Side-chain swaps in a minibinder against an NTF2-related export protein

The site on this NTF2-related export protein from Blastocladiales poses a problem of mixed chemistry. Its helices and strands present aliphatic and aromatic side chains, interspersed with polar groups and bordered by loops. A binder must cover the nonpolar surface while finding partners for the polar groups it takes out of water. The starting design is a 69-residue minibinder that lays its first helix along the site, with its second helix beside a target loop. All structures and binding outcomes here come from computational prediction, and none has been measured.

Target sequence: MPKEAIRTVIDLAAGAADSFVTSYFKFMDEQRASLRSLYKETSNISWNGTAYAGPAYREFYLSLPATKHVIDAYDAHPVLASATPDGNCCFQIIVHGTVKFANEKHARRFTSTFLLAPTPEQANLHYIANECLRFV

Starting binder sequence: GRRRRRSDDDDDERDLREAMAAASLVQAVIRAADASDEERERIYERYRRGFEEFGFPKLAAALARAFRS

Predicted complex (target, then binder):
């Protein structure tokens, strides 16, 4: 890629990651039922070592106590974009922070990864194809 | 703090959809980086039209800026 395109990609990736991370954890804390639209039946999630498909993960996180997330840092990178002439790519986001569950005294430290993939039926939208959360 | 129950829920869902669309802006720029001028124009119009139709004018504006730099 030309140097100007690379800088543009870096800047836009930072903005996209900021938008995703801000919205995702706000919804998880305040309106988690609305996150359903980000997952498909084919989505695969590992929540601290337990595997879920999209629908099962929705039932699982709806069962969790209320949460409060504090995001310390995140990074984002497009993947596979340079391997295709069409420029189709996934978007990887790595997040670090803490989450406090309402029924617990202390917040837990966590790391989450998200793989956002293009939605086949909606050209300008991505969805969560993979997710992995680990308490650390 | 719960002043945003009804109207804010609709705005919040639009914000969530816009966040998921922001990854597609990155995709558009990556696709255009190795494209011919003709392909670049087709990519621009495709994504611009989509962002406009879905109601994401900020993303459409960012697309225009990215394609003109």
């Amino acid at each position: 890629m030309p140097k100007e395109a690379i800088r543009t990609v870096i800047d836009l990736a930072a903005g996209a990651a900021d938008s995703f991370v801000t919205s995702y954890f706000k919804f998880m804390d305040e309106q988690r039922a609305s996150l359903r639209s980000l997952y498909k039946e084919t989505s695969n999630i590992s929540w601290n070592g337990t595997a879920y498909a999209g629908p099962a993960y929705r039932e699982f996180y709806l069962s969790l106590p209320a949460t409060k997330h504090v995001i310390d840092a995140y990074d984002a990178h497009p993947v596979l974009a340079s391997a295709t002439p069409d420029g189709n790519c996934c978007f990887q986001i790595i997040v670090h922070g803490t989450v406090k569950f309402a029924n617990e005294k202390h917040a837990r430290r966590f790391t989450s990864t998200f793989l956002l993939a293009p939605t086949p039926e909606q050209a300008n939208l991505h969805y969560i194809a993979n997710e992995c959360l680990r308490f650390v | 703090g719960r002043r945003r129950r009804r109207s804010d829920d609709d705005d919040d869902e639009r914000d969530l959809r816009e966040a998921m669309a922001a990854a597609s802006l990155v995709q558009a720029v990556i696709r255009a980086a190795d494209a011919s001028d003709e392909e670049r124009e087709r990519i621009y119009e495709r994504y611009r039209r989509g962002f406009e139709e879905f109601g994401f004018p900020k993303l459409a504006a960012a697309l225009a800026r990215a394609f003109r730099s």

Step 1. Y47A is predicted to be strongly deleterious relative to the starting design. Tyr47, in the binder's second helix, hydrogen-bonds through its backbone to target Asn124, whereas the variant cannot be placed reliably on the target. Alanine has the same backbone, so that bond alone does not explain the loss. The ring may instead support the binder's own fold.

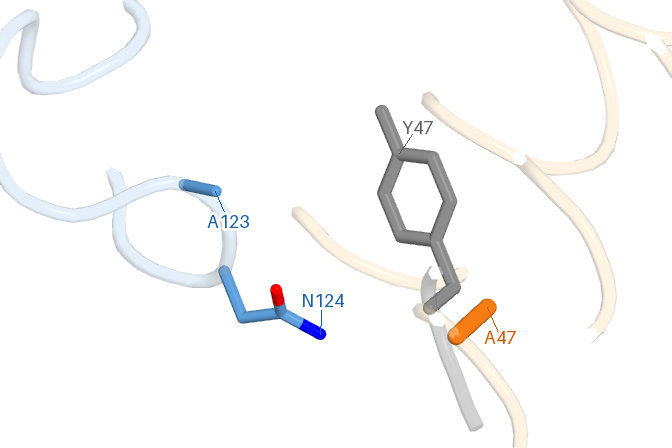
Y47A, laid onto the earlier design's pose near target Ala123 and Asn124, with the old side chain gray, the new one orange and target residues blue. The close-ups each come from a single predicted structure, whose polar contacts are dashed; the discussion ignores those that don't recur across predictions.

Step 2. R46F ranks worse than the starting design. Binder Arg46, also in the second helix, only grazes target Ala123 and Asn124, and with phenylalanine the binding mode becomes uncertain. A nonpolar ring may be ill suited to this peripheral position, though such faint contacts offer little explanation.

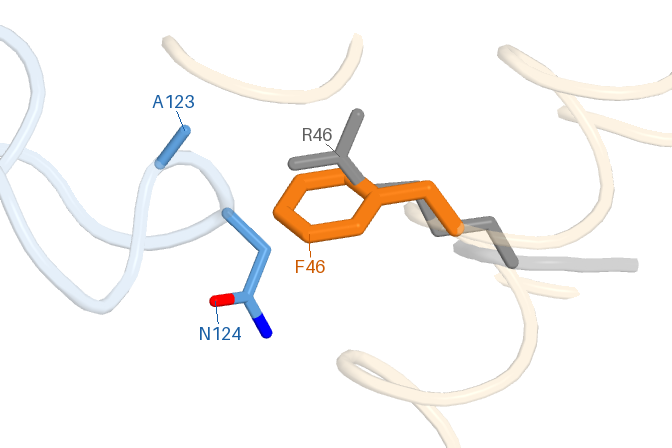
R46F near target Ala123 and Asn124.

Step 3. R17L is predicted to be neutral, and the starting design is retained. Arginine and leucine at this position in the binder's first helix both just brush target Leu125. The added hydrophobicity apparently finds little to pack against.

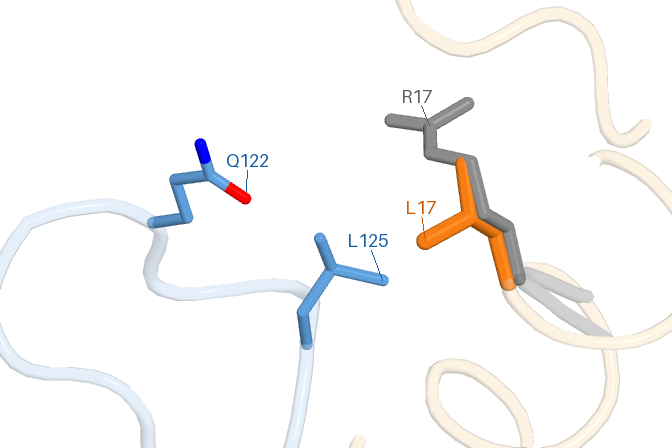
R17L with target Gln122 and Leu125.

Step 4. V26L is expected to reduce affinity relative to the starting design. Val26, in the binder's first helix, rests against target Leu12 and Phe91, while the leucine variant has no dependable bound arrangement. Both side chains are nonpolar, which suggests that the longer leucine is the wrong shape for this space.

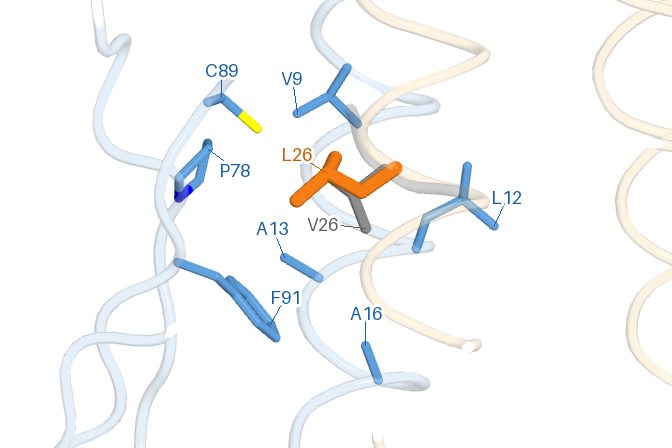
V26L among target Val9, Leu12, Ala13, Ala16, Pro78, Cys89 and Phe91.

Step 5. D15E is expected to enhance affinity over the starting design and is carried forward. Asp15, in the binder's first helix, hardly reaches target Ser23. Glu15 hydrogen-bonds to that serine, forms a salt bridge with target Lys26 and packs against target Phe27, while binder Leu16 gains contact with target Ser34. The charge is unchanged, so the benefit probably comes from the extra methylene bringing the carboxylate within range of its partners.

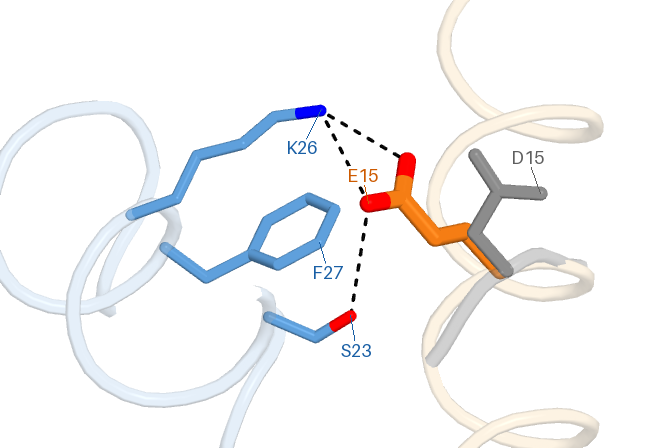
D15E with target Ser23, Lys26 and Phe27.

Step 6. M20N ranks worse than the best design so far, the D15E variant. Met20, in the binder's first helix, lies against target Phe20, Leu38, Leu116, His126 and Tyr127, and shares a backbone-to-backbone hydrogen bond with His126. Asn20 bonds to the His126 backbone but packs only on Phe20 and His126. A short, polar side chain seems a poor substitute for methionine in this largely hydrophobic pocket.

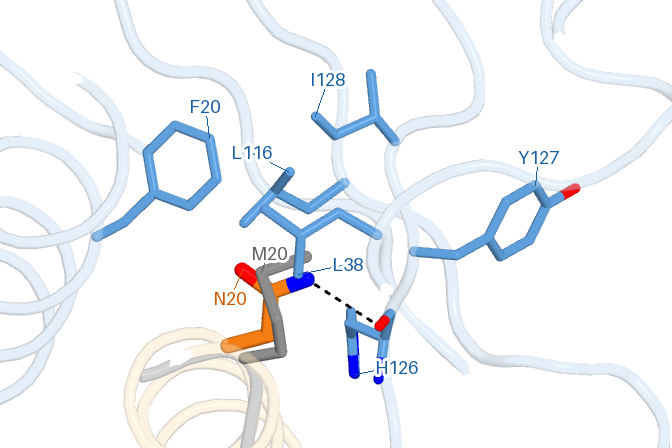
M20N among target Phe20, Leu38, Leu116, His126, Tyr127 and Ile128.

Step 7. R46E is predicted to be harmless, but does not displace the D15E design. Like the arginine it replaces, binder Glu46 skims target Ala123, although it loses the faint contact with Asn124. Several hydrogen bonds disappear elsewhere, including that from the binder's Tyr47 backbone to target Asn124, which gives way to packing. Tolerance of either charge, set beside the phenylalanine result, suggests that position 46 mainly needs to be polar.

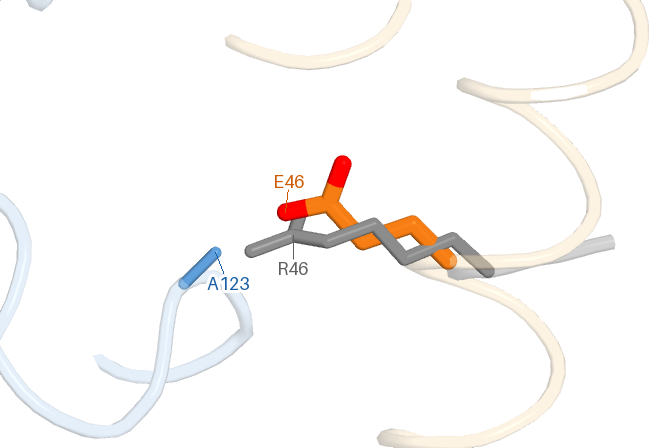
R46E near target Ala123.

Step 8. D9H ranks about level with the D15E design and is not kept. Asp9, early in the binder's first helix, by now makes only marginal contact with target Gln31, and histidine makes equally marginal contact with target Ser34. Neither appears to contribute much.

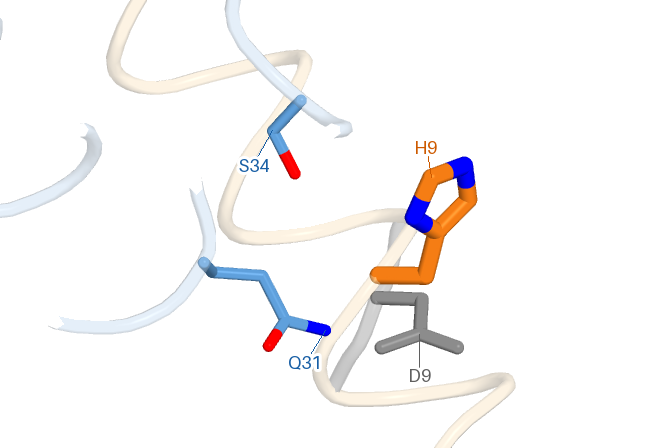
D9H with target Gln31 and Ser34.

Step 9. For D9N, the predicted effect is neutral, so the best design so far is unchanged. Binder Asn9 grazes target Gln31 as aspartate does, and binder Ile30 picks up contact with target Cys89. Together with the previous step, this implies that the negative charge at position 9 is dispensable in this background.

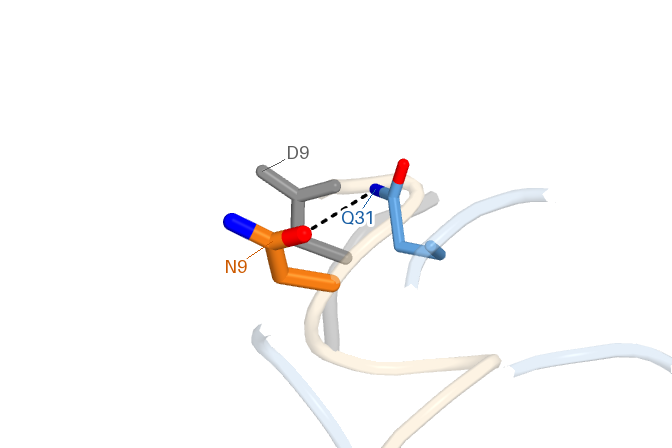
D9N beside target Gln31.

Step 10. R48K is expected to leave affinity essentially unchanged and is not adopted. Neither arginine nor lysine at this position in the binder's second helix engages the target consistently, and the swap preserves the charge.

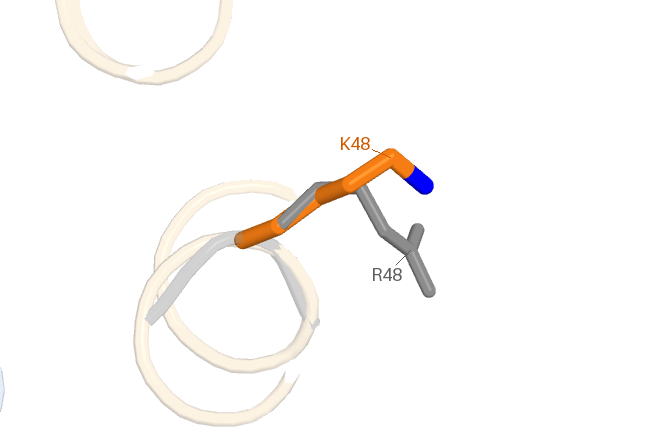
R48K, with no target residue close enough to be drawn.

Step 11. E13Q is predicted to be strongly beneficial, making D15E/E13Q the best design so far. Glu13, in the binder's first helix, bonds to target Ser34 in the starting design but has no stable partner in the D15E design. Gln13 hydrogen-bonds to target Ser37 and to the backbone of Ser34. An amide can donate hydrogen bonds as well as accept them, and costs less to remove from water than a carboxylate, which plausibly accounts for the gain. Elsewhere, binder Asp9 acquires a salt bridge with target Arg36, and binder Leu16 loses contact with target Ser23.

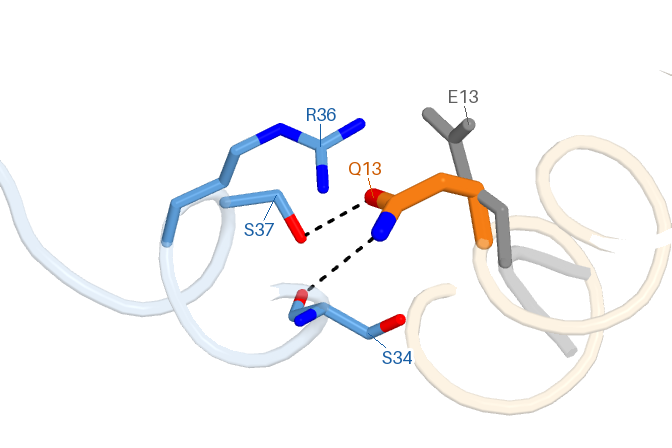
E13Q with target Ser34, Arg36 and Ser37.

Step 12. S24P is predicted to be harmful to the D15E/E13Q design. Ser24, in the binder's first helix, hydrogen-bonds to target His126 and to the backbone of Ala123, Asn124 and Leu125. Proline packs on Asn124, Leu125 and His126 but makes none of these bonds, and binder Glu15 loses its bond to target Ser23. The target loop appears to favor a small hydroxyl over packing alone.

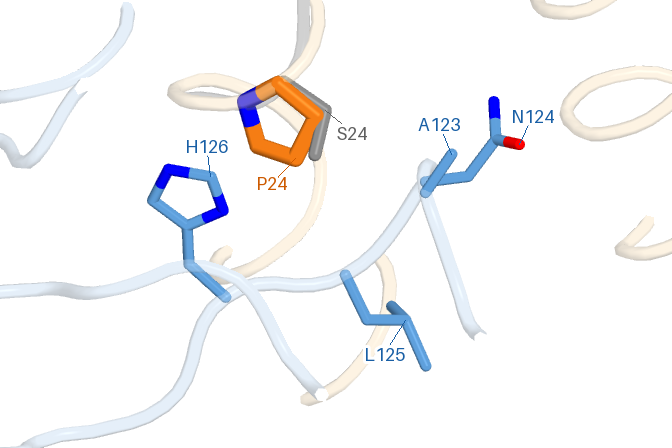
S24P with target Ala123, Asn124, Leu125 and His126.

Step 13. A23P ranks better than D15E/E13Q and is added to it. Ala23, in the binder's first helix, packs on target Phe91 and His126. Proline keeps those contacts and also reaches target Ala16. Among other shifts, binder Val26 meets target Ala13 and the binder's Met20 backbone gains a further bond to His126, while the salt bridge from binder Asp9 to target Arg36 is lost. Proline usually strains a helix, but here its compact ring may fill a nonpolar gap well enough to compensate.

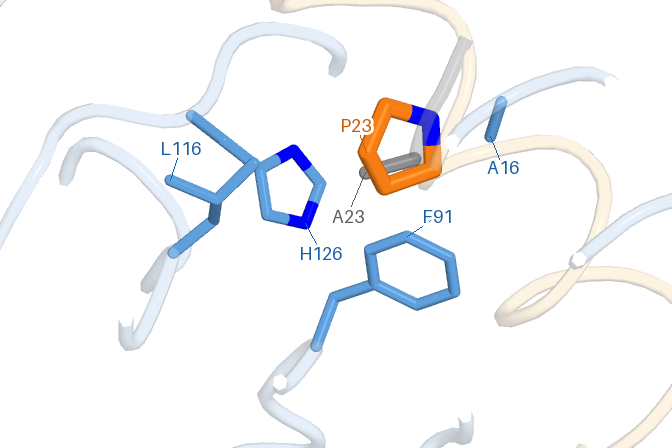
A23P among target Ala16, Phe91, Leu116 and His126.

Step 14. F51W is expected to reduce affinity relative to D15E/E13Q/A23P and is dropped. Phe51, in the binder's second helix, packs on target Asn124, and tryptophan does the same while adding a hydrogen bond to that residue's backbone. Binder Ser24 also gains bonds, but the Met20 and Val26 contacts acquired in step 13 disappear. The larger ring may shift the first helix, although the mixed contact changes do not settle the cause.

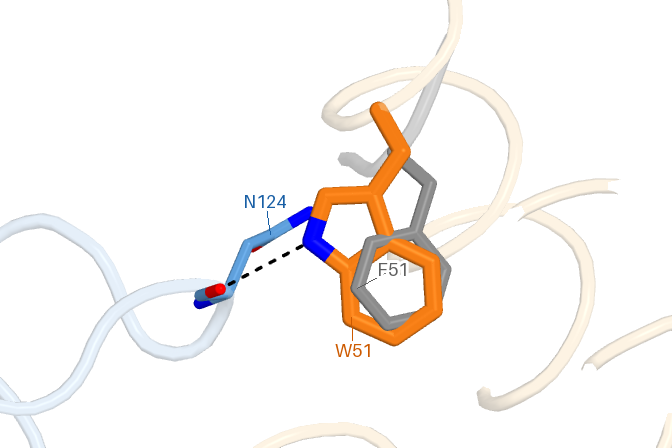
F51W beside target Asn124.

Step 15. With M20Q, the design ranks worse than D15E/E13Q/A23P. Binder Gln20 bonds to the backbone of target His126 and packs on Leu38, Leu125 and His126, but lacks methionine's contacts with Phe20, Leu116 and Tyr127. Glutamine is close to methionine in length, so this result and M20N together point to a pocket that prefers nonpolar character.

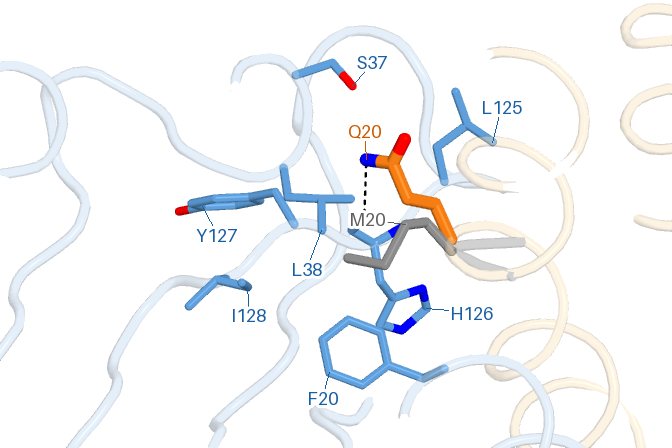
M20Q among target Phe20, Ser37, Leu38, Leu125, His126, Tyr127 and Ile128.

Step 16. S24H is predicted to be deleterious relative to D15E/E13Q/A23P. In that design, binder Ser24 packs on target Asn124 and bonds to its backbone, whereas histidine retains only the packing. Some contacts form elsewhere, but binder Pro23 and Val26 lose touch with target Ala16 and Ala13, respectively. As with proline, a bulkier side chain seems unable to reproduce serine's hydrogen bonding to the loop.

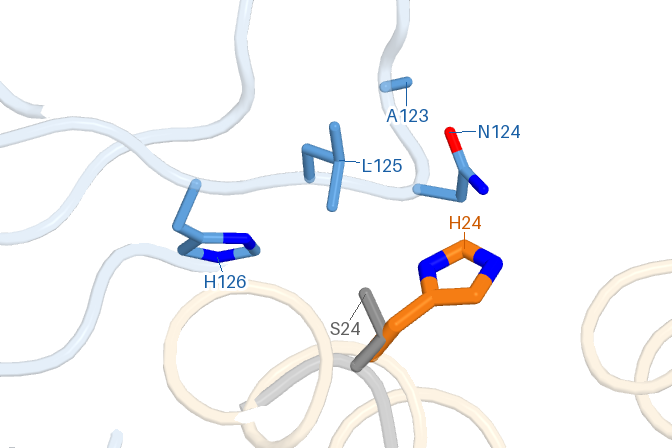
S24H with target Ala123, Asn124, Leu125 and His126.

The best design overall is E13Q/D15E/A23P, which ranks far better than the starting design and has a confidently predicted interface.

Final binder sequence: GRRRRRSDDDDDQRELREAMAAPSLVQAVIRAADASDEERERIYERYRRGFEEFGFPKLAAALARAFRS

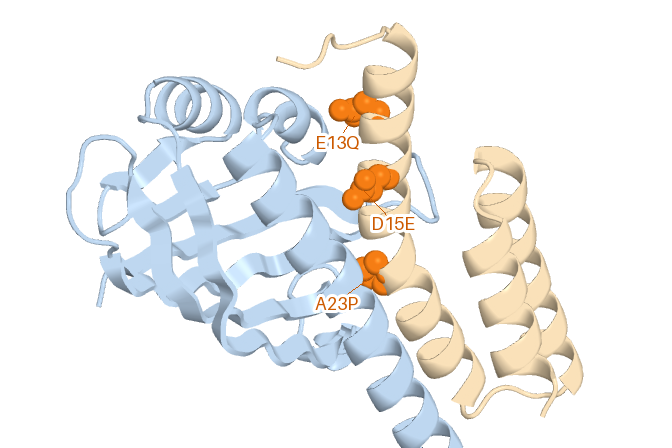
The final complex, with the target pale blue, the binder pale orange and side chains that differ from the start shown as orange spheres.

The predictions favor a binder whose first helix presents closely fitted nonpolar side chains. Position 20 calls for methionine rather than an amide in the pocket formed by target Phe20, Leu38, Leu116, His126 and Tyr127. Compact residues suit the adjoining surface, with proline at 23 against target Ala16 and Phe91, and valine rather than leucine at 26 against target Leu12. Binder Leu16 also packs on target Phe27, Leu35 and Leu38, though it is not varied here.

Around this core, the predictions favor polar groups with suitable reach and hydrogen-bonding ability: glutamine at 13 for target Ser34 and Ser37, glutamate at 15 for target Ser23 and Lys26, and serine at 24 for the target's Asn124 backbone. In the binder's second helix, Tyr47 and Phe51 are best retained beside that loop, while positions 9, 17 and 48 are indifferent to the swaps tried. The changes to avoid are polar amides at 20, extra bulk at 24, 26 or 51, phenylalanine at 46 and removal of the ring at 47.